# Mutating a nanobody against thiamine-phosphate synthase

The starting design was a nanobody that sat against a mostly helical patch of thiamine-phosphate synthase from Alphaproteobacteria. All structures and outcomes here reflect a computed view of the interface, not a laboratory measurement.

Target sequence: MSVAKHTAALKPRERDAARSNPKAPPRLIMVTDRVRVPNVIGAINALPPDSAVLFRDYDLPNRLELGREIRDLCRRRKLRFIIAGHGRFAAQMRADGLHTPETGIQEARFWRQWRPKWFITVAAHSPAALWQAARAGADAALLSPVFSTNSHPDAKPLGALKFARIAFQAPLPIYAFGGINQHTLIRLTGVPICGIAAVSAFSSV

Starting nanobody: QLQLVESGGGLVQAGGSMRLSCAASRNLNDFEVGWHRQAPGKQRELVAKIDSGETHYADSVKGRFTISRDNTKNTVYLQMNSLKVEDTAVYYCAALHLEDFKIYWGQGTQVTVSS

Predicted structure:
């Protein structure tokens, strides 16, 4: 069963239904990486409905042009288009939301309030970072790395048990990110996450 | 480039009123403008903003605070009524440019509400 099928079977966290956010968080976030997934358009076309695309590729000379192409495709596919980095760029791109690194907490707080319709996420690598993201009013955090990944071979993964402990105590919705594929996702059964974020699990062709 | 200078802060008794002003160095027609505040030990929060005549207020200030702008004077106001000790903070004027989305901040003005 593909990551997309497993993700669709996840139960949404009960607190997501009680929040003032008018839309439920997407269950699946594809994080772009032009080196690992050069055919980004093909990968987006394979996403299930109500997914989100998180456009990360920070240092492209044609970032604006590629971003517009991805945005237009997301609009046609009814997918959320999220910009990683600065909210100014997300606003310029007319994105549906913003993703910030841990160091971007003040940016997330500002845009949470200034753009109440945006979906705003923050990267997190610890329980302390999750609490900071919650205090900033982020809609969710991407907690990583859950499992080992070729992208960051030197990083120590949390592992399924530690990730689960953190998730049960999390003060906001979280996505599992890092080393997520059809084989590792099964290890997260029963863990209270709102969804999955991944780079390569969506590139089947 | 835009410069923002806040004024009107100071000491006021609880239940009192105060009006903050934010003078801009140029017209604000191309900007969304608003007020933020930061209480000691707290995170900066949006208090009010105004965009093309539409206003938005934090729940904690609805019914007590009013944001307005005077485009002929390049000035944004925050009228604060029924002040509470919890309103004690540094208040910052902010403007978001609608064409390039740069954000401009004032240096802040202190508001202290005594019981």

Residues are numbered sequentially along each chain, rather than by an antibody scheme. The binder's H36, L46, L96, I103 and W105 covered an aromatic cluster formed by target F110, W111 and W114. Around it, binder E32 formed a salt bridge with target R115, while binder Q43 and K49 hydrogen-bonded to target R109 and the W114 backbone, respectively. CDR3 extended to a neighboring helix, where binder F101 rested on target R88, A91 and Q92.

## CDR3 and CDR2 at the edges of the site

The first mutant carried D100→E, and its predicted binding outlook was negative. Binder D100 had made a backbone hydrogen bond with target R88, whereas the mutant could not be placed reliably on the target. Glutamate keeps the charge and adds only a methylene, so the loop may have been sensitive to small changes in shape.

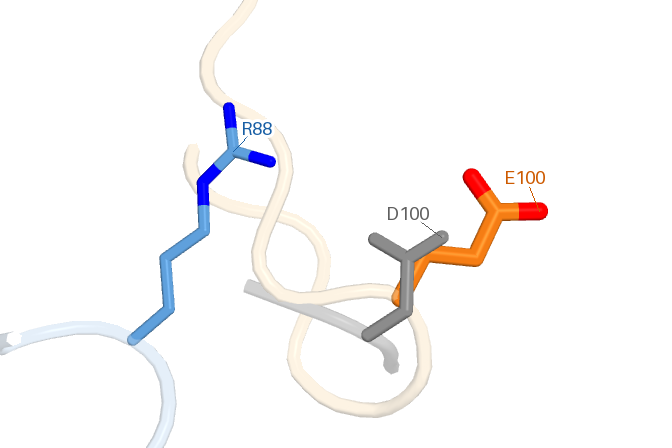
D100→E near target R88, with the old side chain in gray, the new one in orange and the target in blue. These views use one predicted model apiece and draw its polar contacts as dashes; the text follows the consensus of the predictions, so the two can differ.

For K49→W, the prediction was much weaker binding than the starting design. In CDR2, K49 had lain against target W114 and hydrogen-bonded to its backbone, despite the like charge of target R115 nearby. Tryptophan removed that repulsion, yet no convincing binding mode emerged. Its rigid ring probably could not reproduce the fit of a slender, flexible lysine.

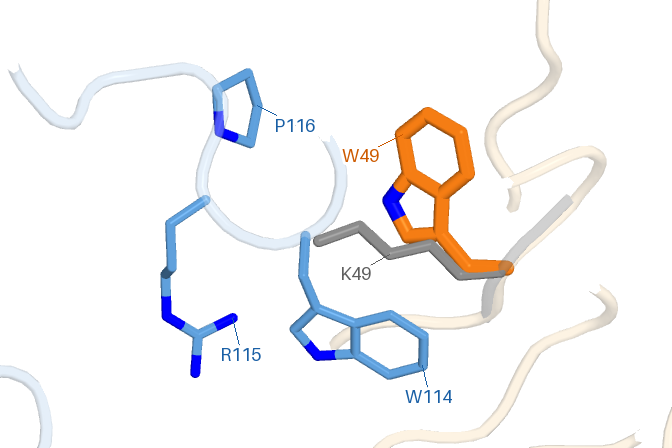
K49→W overlaid on the earlier pose, with target W114, R115 and P116.

With D100→E + F101→A, the binder was expected to bind far more tightly. Where F101 had rested on target R88, A91 and Q92, A101 nestled against R88, F89 and Q92 and made a backbone hydrogen bond with R88. Binder E100 gave up its predecessor's bond and only grazed target Q92. Elsewhere, binder L98 reached target A91, binder E99 gained a backbone hydrogen bond with target Q92, and binder H56 met target P116, although binder E32 lost its packing against target W114.

Since D100→E alone had been unfavorable, the gain seemed to require the alanine, perhaps because it let CDR3 settle closer to the helix. Whether the glutamate helped in this setting was unresolved. Both mutations were carried forward in the best design so far.

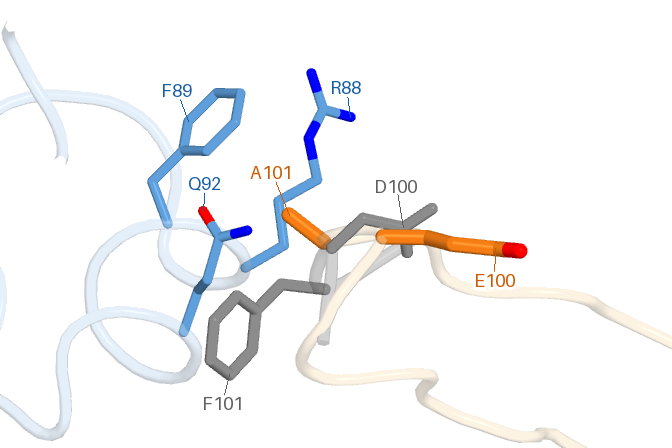
D100→E + F101→A with target R88, F89 and Q92, the old binder overlaid on the new pose.

In the predictions, L98→Q appeared to compromise binding severely. Leucine at this CDR3 position had leaned on target A91, but glutamine found no lasting partner. Binder A101 also lost its hydrogen bond with target R88 and its contact with F89, suggesting that a nonpolar residue at 98 steadied the neighboring loop.

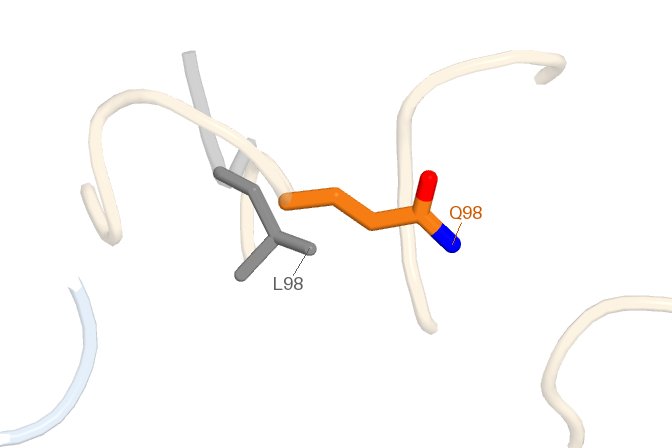
L98→Q, with the old binder overlaid on the new pose.

## CDR1 and the aromatic cluster

The computed outlook for G34→E was strongly negative. G34, in CDR1, had just brushed target W114, and the mutant had no well-defined position on the target. Glycine has no side chain, so glutamate likely forced both bulk and charge into a tight space beside the aromatic ring.

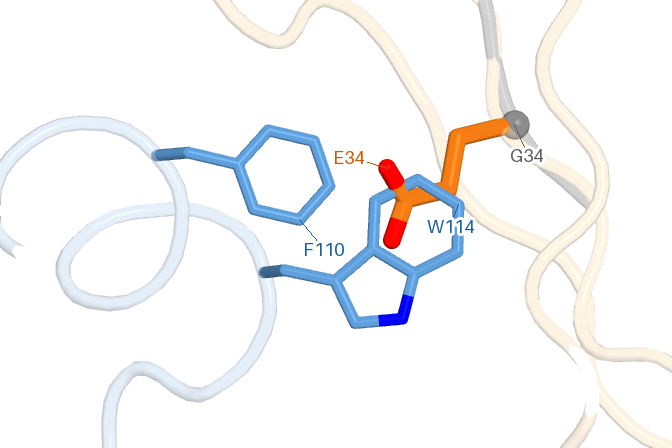
G34→E overlaid on the earlier pose, with target F110 and W114.

E32→I + L98→E was predicted to weaken binding greatly relative to the best design so far. Binder E32 had hydrogen-bonded to target W114 and paired with R115, while binder L98 had covered target A91. No dependable complex was obtained after the change. Isoleucine cannot form a salt bridge and glutamate is a poor partner for a methyl group, so either mutation could have been responsible.

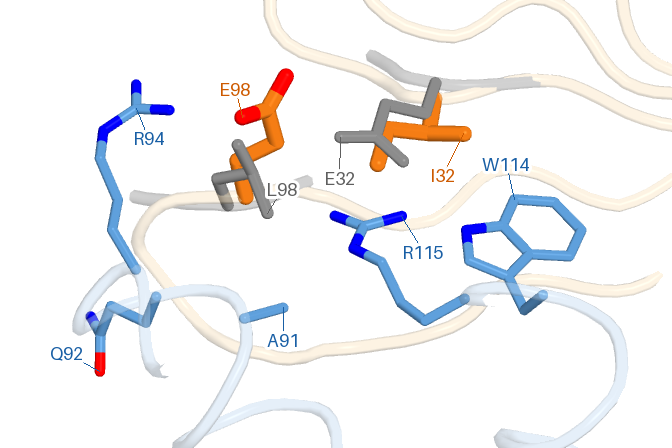
E32→I + L98→E overlaid on the earlier pose, with target A91, Q92, R94, W114 and R115.

With G34→A + I103→E, the binder was expected to bind much less tightly. I103, in CDR3, had spanned target F110 and W111. Glutamate kept the F110 contact but traded W111 for a hydrogen bond to target W114, against which binder A34 now pressed.

The whole binder shifted. Its L46 and L98 reached target P116 and W111, respectively, but it lost the E32 hydrogen bond and H36 contact with target W114, along with the Q43 hydrogen bond to target R109. The new contacts apparently did not repay those losses, though neither mutation could be blamed alone.

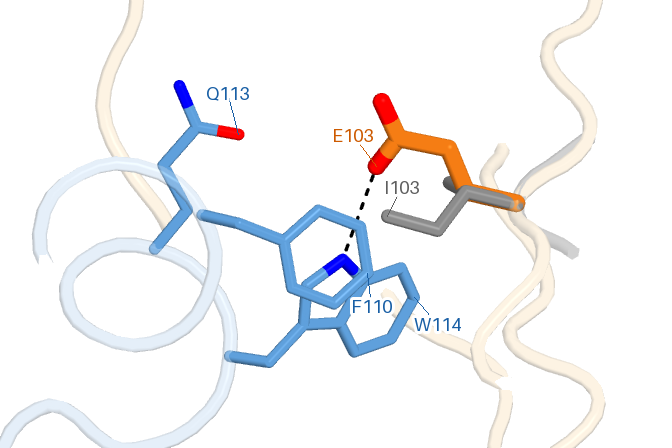
I103→E with target F110, Q113 and W114, the old binder overlaid on the new pose.

## CDR3 along the target's R88–Q92 helix

A101→G appeared to reduce modelled binding. Alanine had fitted against target R88, F89 and Q92, whereas glycine only skimmed R88 and Q92 and lost the backbone hydrogen bond. The methyl group probably both filled a small space and restrained the backbone, so alanine stayed.

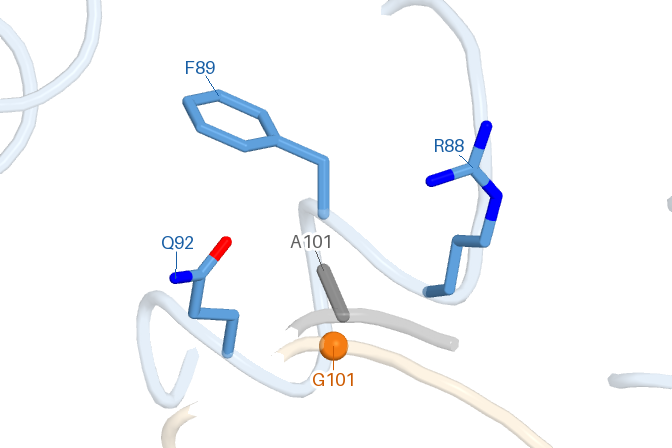
A101→G beside target R88, F89 and Q92.

For H56→F + L98→W, the predicted outlook was very poor. Binder H56, in CDR2, had touched target P116, and binder L98 had touched target A91, but the mutant's placement was uncertain. Tryptophan may have been too large for the space at 98, although the loss of histidine's polar ring could also have mattered.

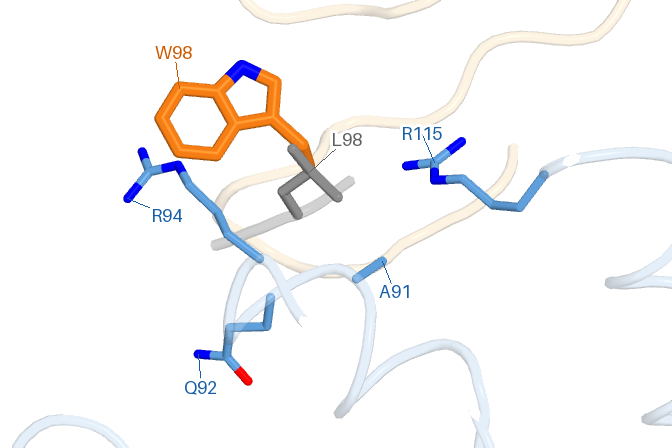
L98→W beside target A91, Q92, R94 and R115.

The computed call for L96→F was improved binding relative to the best design so far. Leucine at this CDR3 position had contacted target W111 and W114. Phenylalanine kept both and also reached target R88 and A91. Its broad, flat ring plausibly suited the tryptophans while bridging to the adjacent helix. The mutation was carried forward alongside E100 and A101.

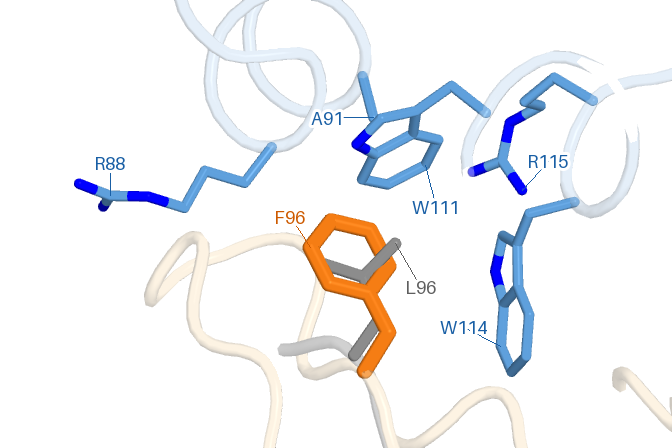
L96→F among target R88, A91, W111, W114 and R115.

With G34→N + A101→I, binding was expected to be far weaker. Binder G34 had sat at the edge of target W114, and binder A101 had lain against target R88, F89 and Q92. The mutant found no clear way to sit on the target. Both mutations added bulk, making crowding a reasonable explanation at either site.

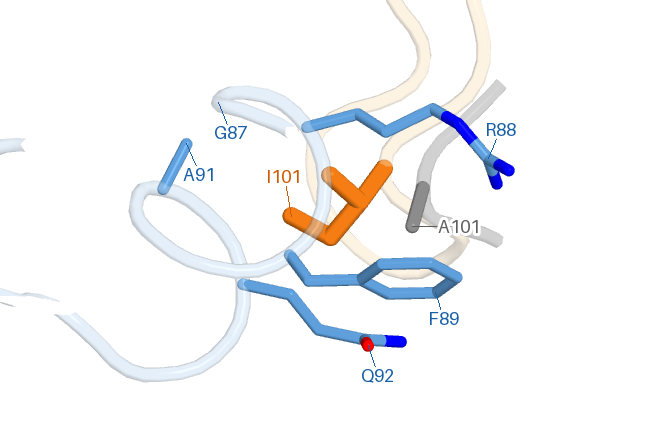
A101→I overlaid on the earlier pose, with target G87, R88, F89, A91 and Q92.

## Around target W114, R115 and A91

In the model, E32→R + L98→D appeared to damage binding badly, leaving no trustworthy arrangement of the complex. Arginine put a positive charge where binder E32 had paired with the positive target R115. Aspartate put a negative charge where binder L98 had made a nonpolar contact with target A91. Either mismatch might have been enough.

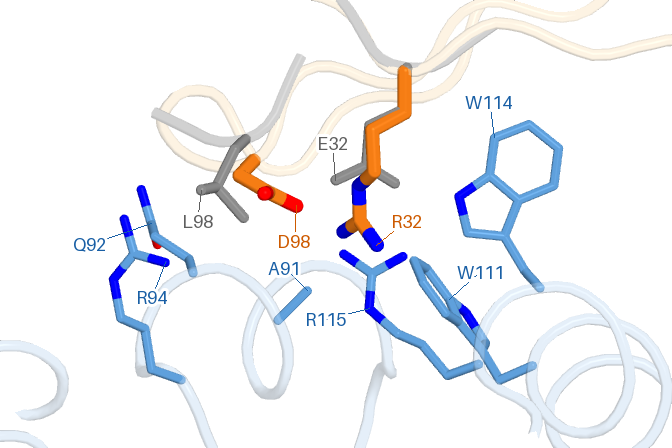
E32→R + L98→D overlaid on the earlier pose, with target residues including A91, W114 and R115.

K49→F + A101→Q had a sharply negative predicted outlook. Binder K49 and A101 had made hydrogen bonds with target W114 and R88, respectively, and the mutant could not be positioned with any certainty. Phenylalanine's side chain cannot donate lysine's hydrogen bond, and glutamine may have overfilled alanine's space. Their separate effects were unknown.

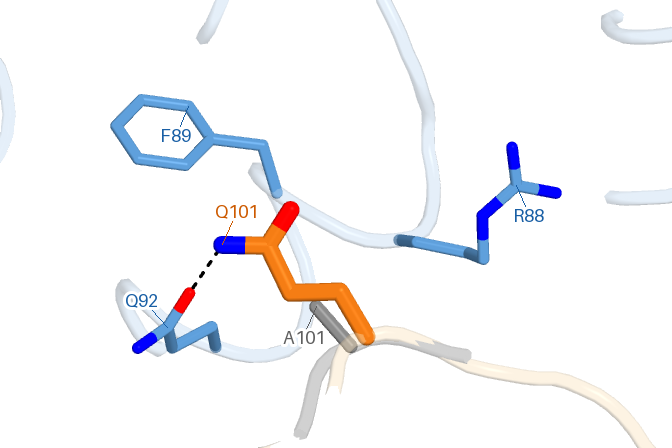
A101→Q beside target R88, F89 and Q92.

L98→V was predicted to strengthen binding relative to the best design so far. Valine rested on target A91 just as leucine had, so the contacts did not explain the gain. One possibility is that a shorter, branched side chain kept the nonpolar contact while making the loop less flexible. V98 was carried forward with F96, E100 and A101.

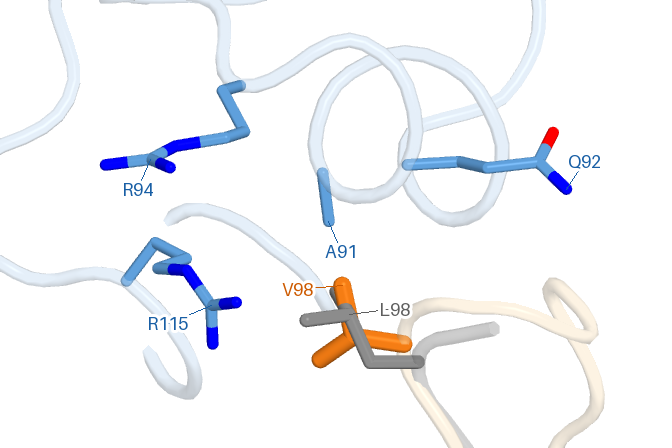
L98→V beside target A91, Q92, R94 and R115.

With E32→D, the binder was expected to hold on much less tightly. Glutamate had lain against target W114, hydrogen-bonded to it and formed the salt bridge with target R115. Aspartate preserved the charge, yet the mutant had no reliable pose. Being a methylene shorter, it probably could not bring its carboxylate to the same partners.

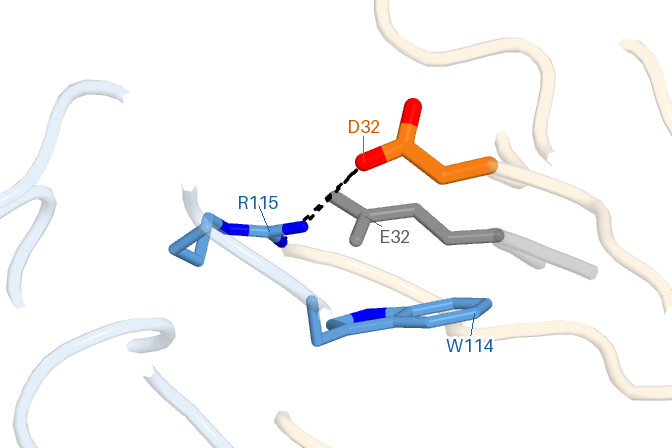
E32→D beside target W114 and R115.

## The center of the interface and the CDR3 rim

G34→H + F96→I appeared to undermine computed binding severely. Binder F96 had linked target W111 and W114 with R88 and A91, while binder G34 had left room beside W114. No credible binding mode remained. Histidine may have crowded the target tryptophan, isoleucine may have lacked the ring's reach, or both.

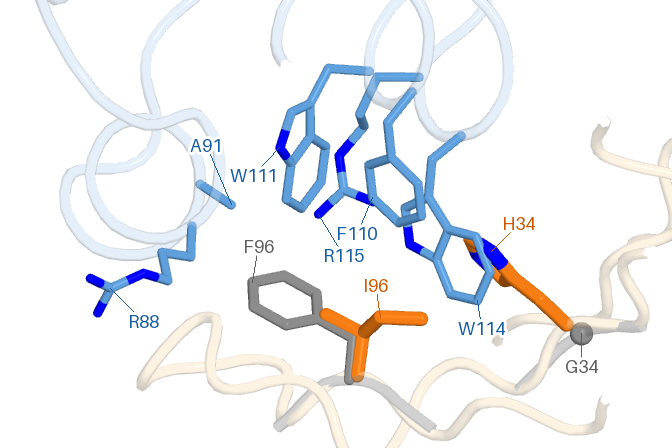
G34→H + F96→I overlaid on the earlier pose, with target R88, A91, F110, W111, W114 and R115.

The predicted outlook for E99→Y + A101→Y was strongly unfavorable. Binder E99 had formed a salt bridge with target R68 and a backbone hydrogen bond with Q92, whereas Y99 made no consistent contact. Binder Y101 touched only target Q92, giving up alanine's interactions with R88 and F89. Binder F96 also lost target R88, and binder V98 lost target A91, as though the large rings had lifted CDR3 from the helix.

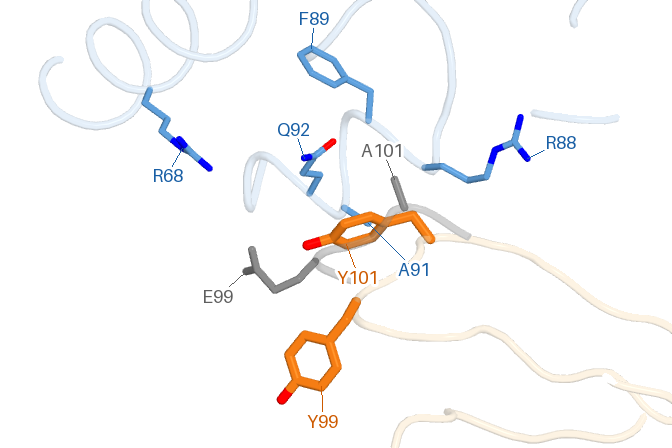
E99→Y + A101→Y with target R68, R88, F89, A91 and Q92.

## The interface as a whole

The best design overall carried L96→F + L98→V + D100→E + F101→A, all in CDR3. It was predicted to bind far better than the starting design, with a confidently modelled interface.

Final nanobody: QLQLVESGGGLVQAGGSMRLSCAASRNLNDFEVGWHRQAPGKQRELVAKIDSGETHYADSVKGRFTISRDNTKNTVYLQMNSLKVEDTAVYYCAAFHVEEAKIYWGQGTQVTVSS

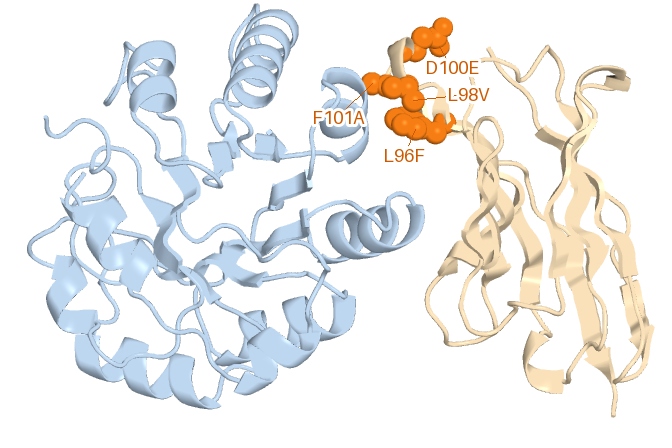
The final complex, with the target in pale blue, the binder in pale orange and the side chains that differ from the start as orange spheres.

The predictions favored a binder that covered target F110, W111 and W114 with largely nonpolar side chains. Phenylalanine at binder position 96 extended that cover to the adjacent helix, supported by I103 and the framework residues H36, L46 and W105, though the framework was never varied. At the rim, the favored binder had a full-length glutamate at 32 for target W114 and R115, and a lysine at 49 for the W114 backbone. It also kept glutamate at 99 for target R68, a position changed only as part of a pair.

Elsewhere, the predictions favored compact binder residues: glycine at 34, nonpolar valine at 98, and alanine rather than glycine at 101. The clearest things to avoid were a shorter acid at 32, a bulky charge at 34, a large aromatic ring at 49 and a polar side chain at 98. Paired mutations also argued, less directly, against other side chains at 34, a charge at 103 and large residues at 98, 99 or 101.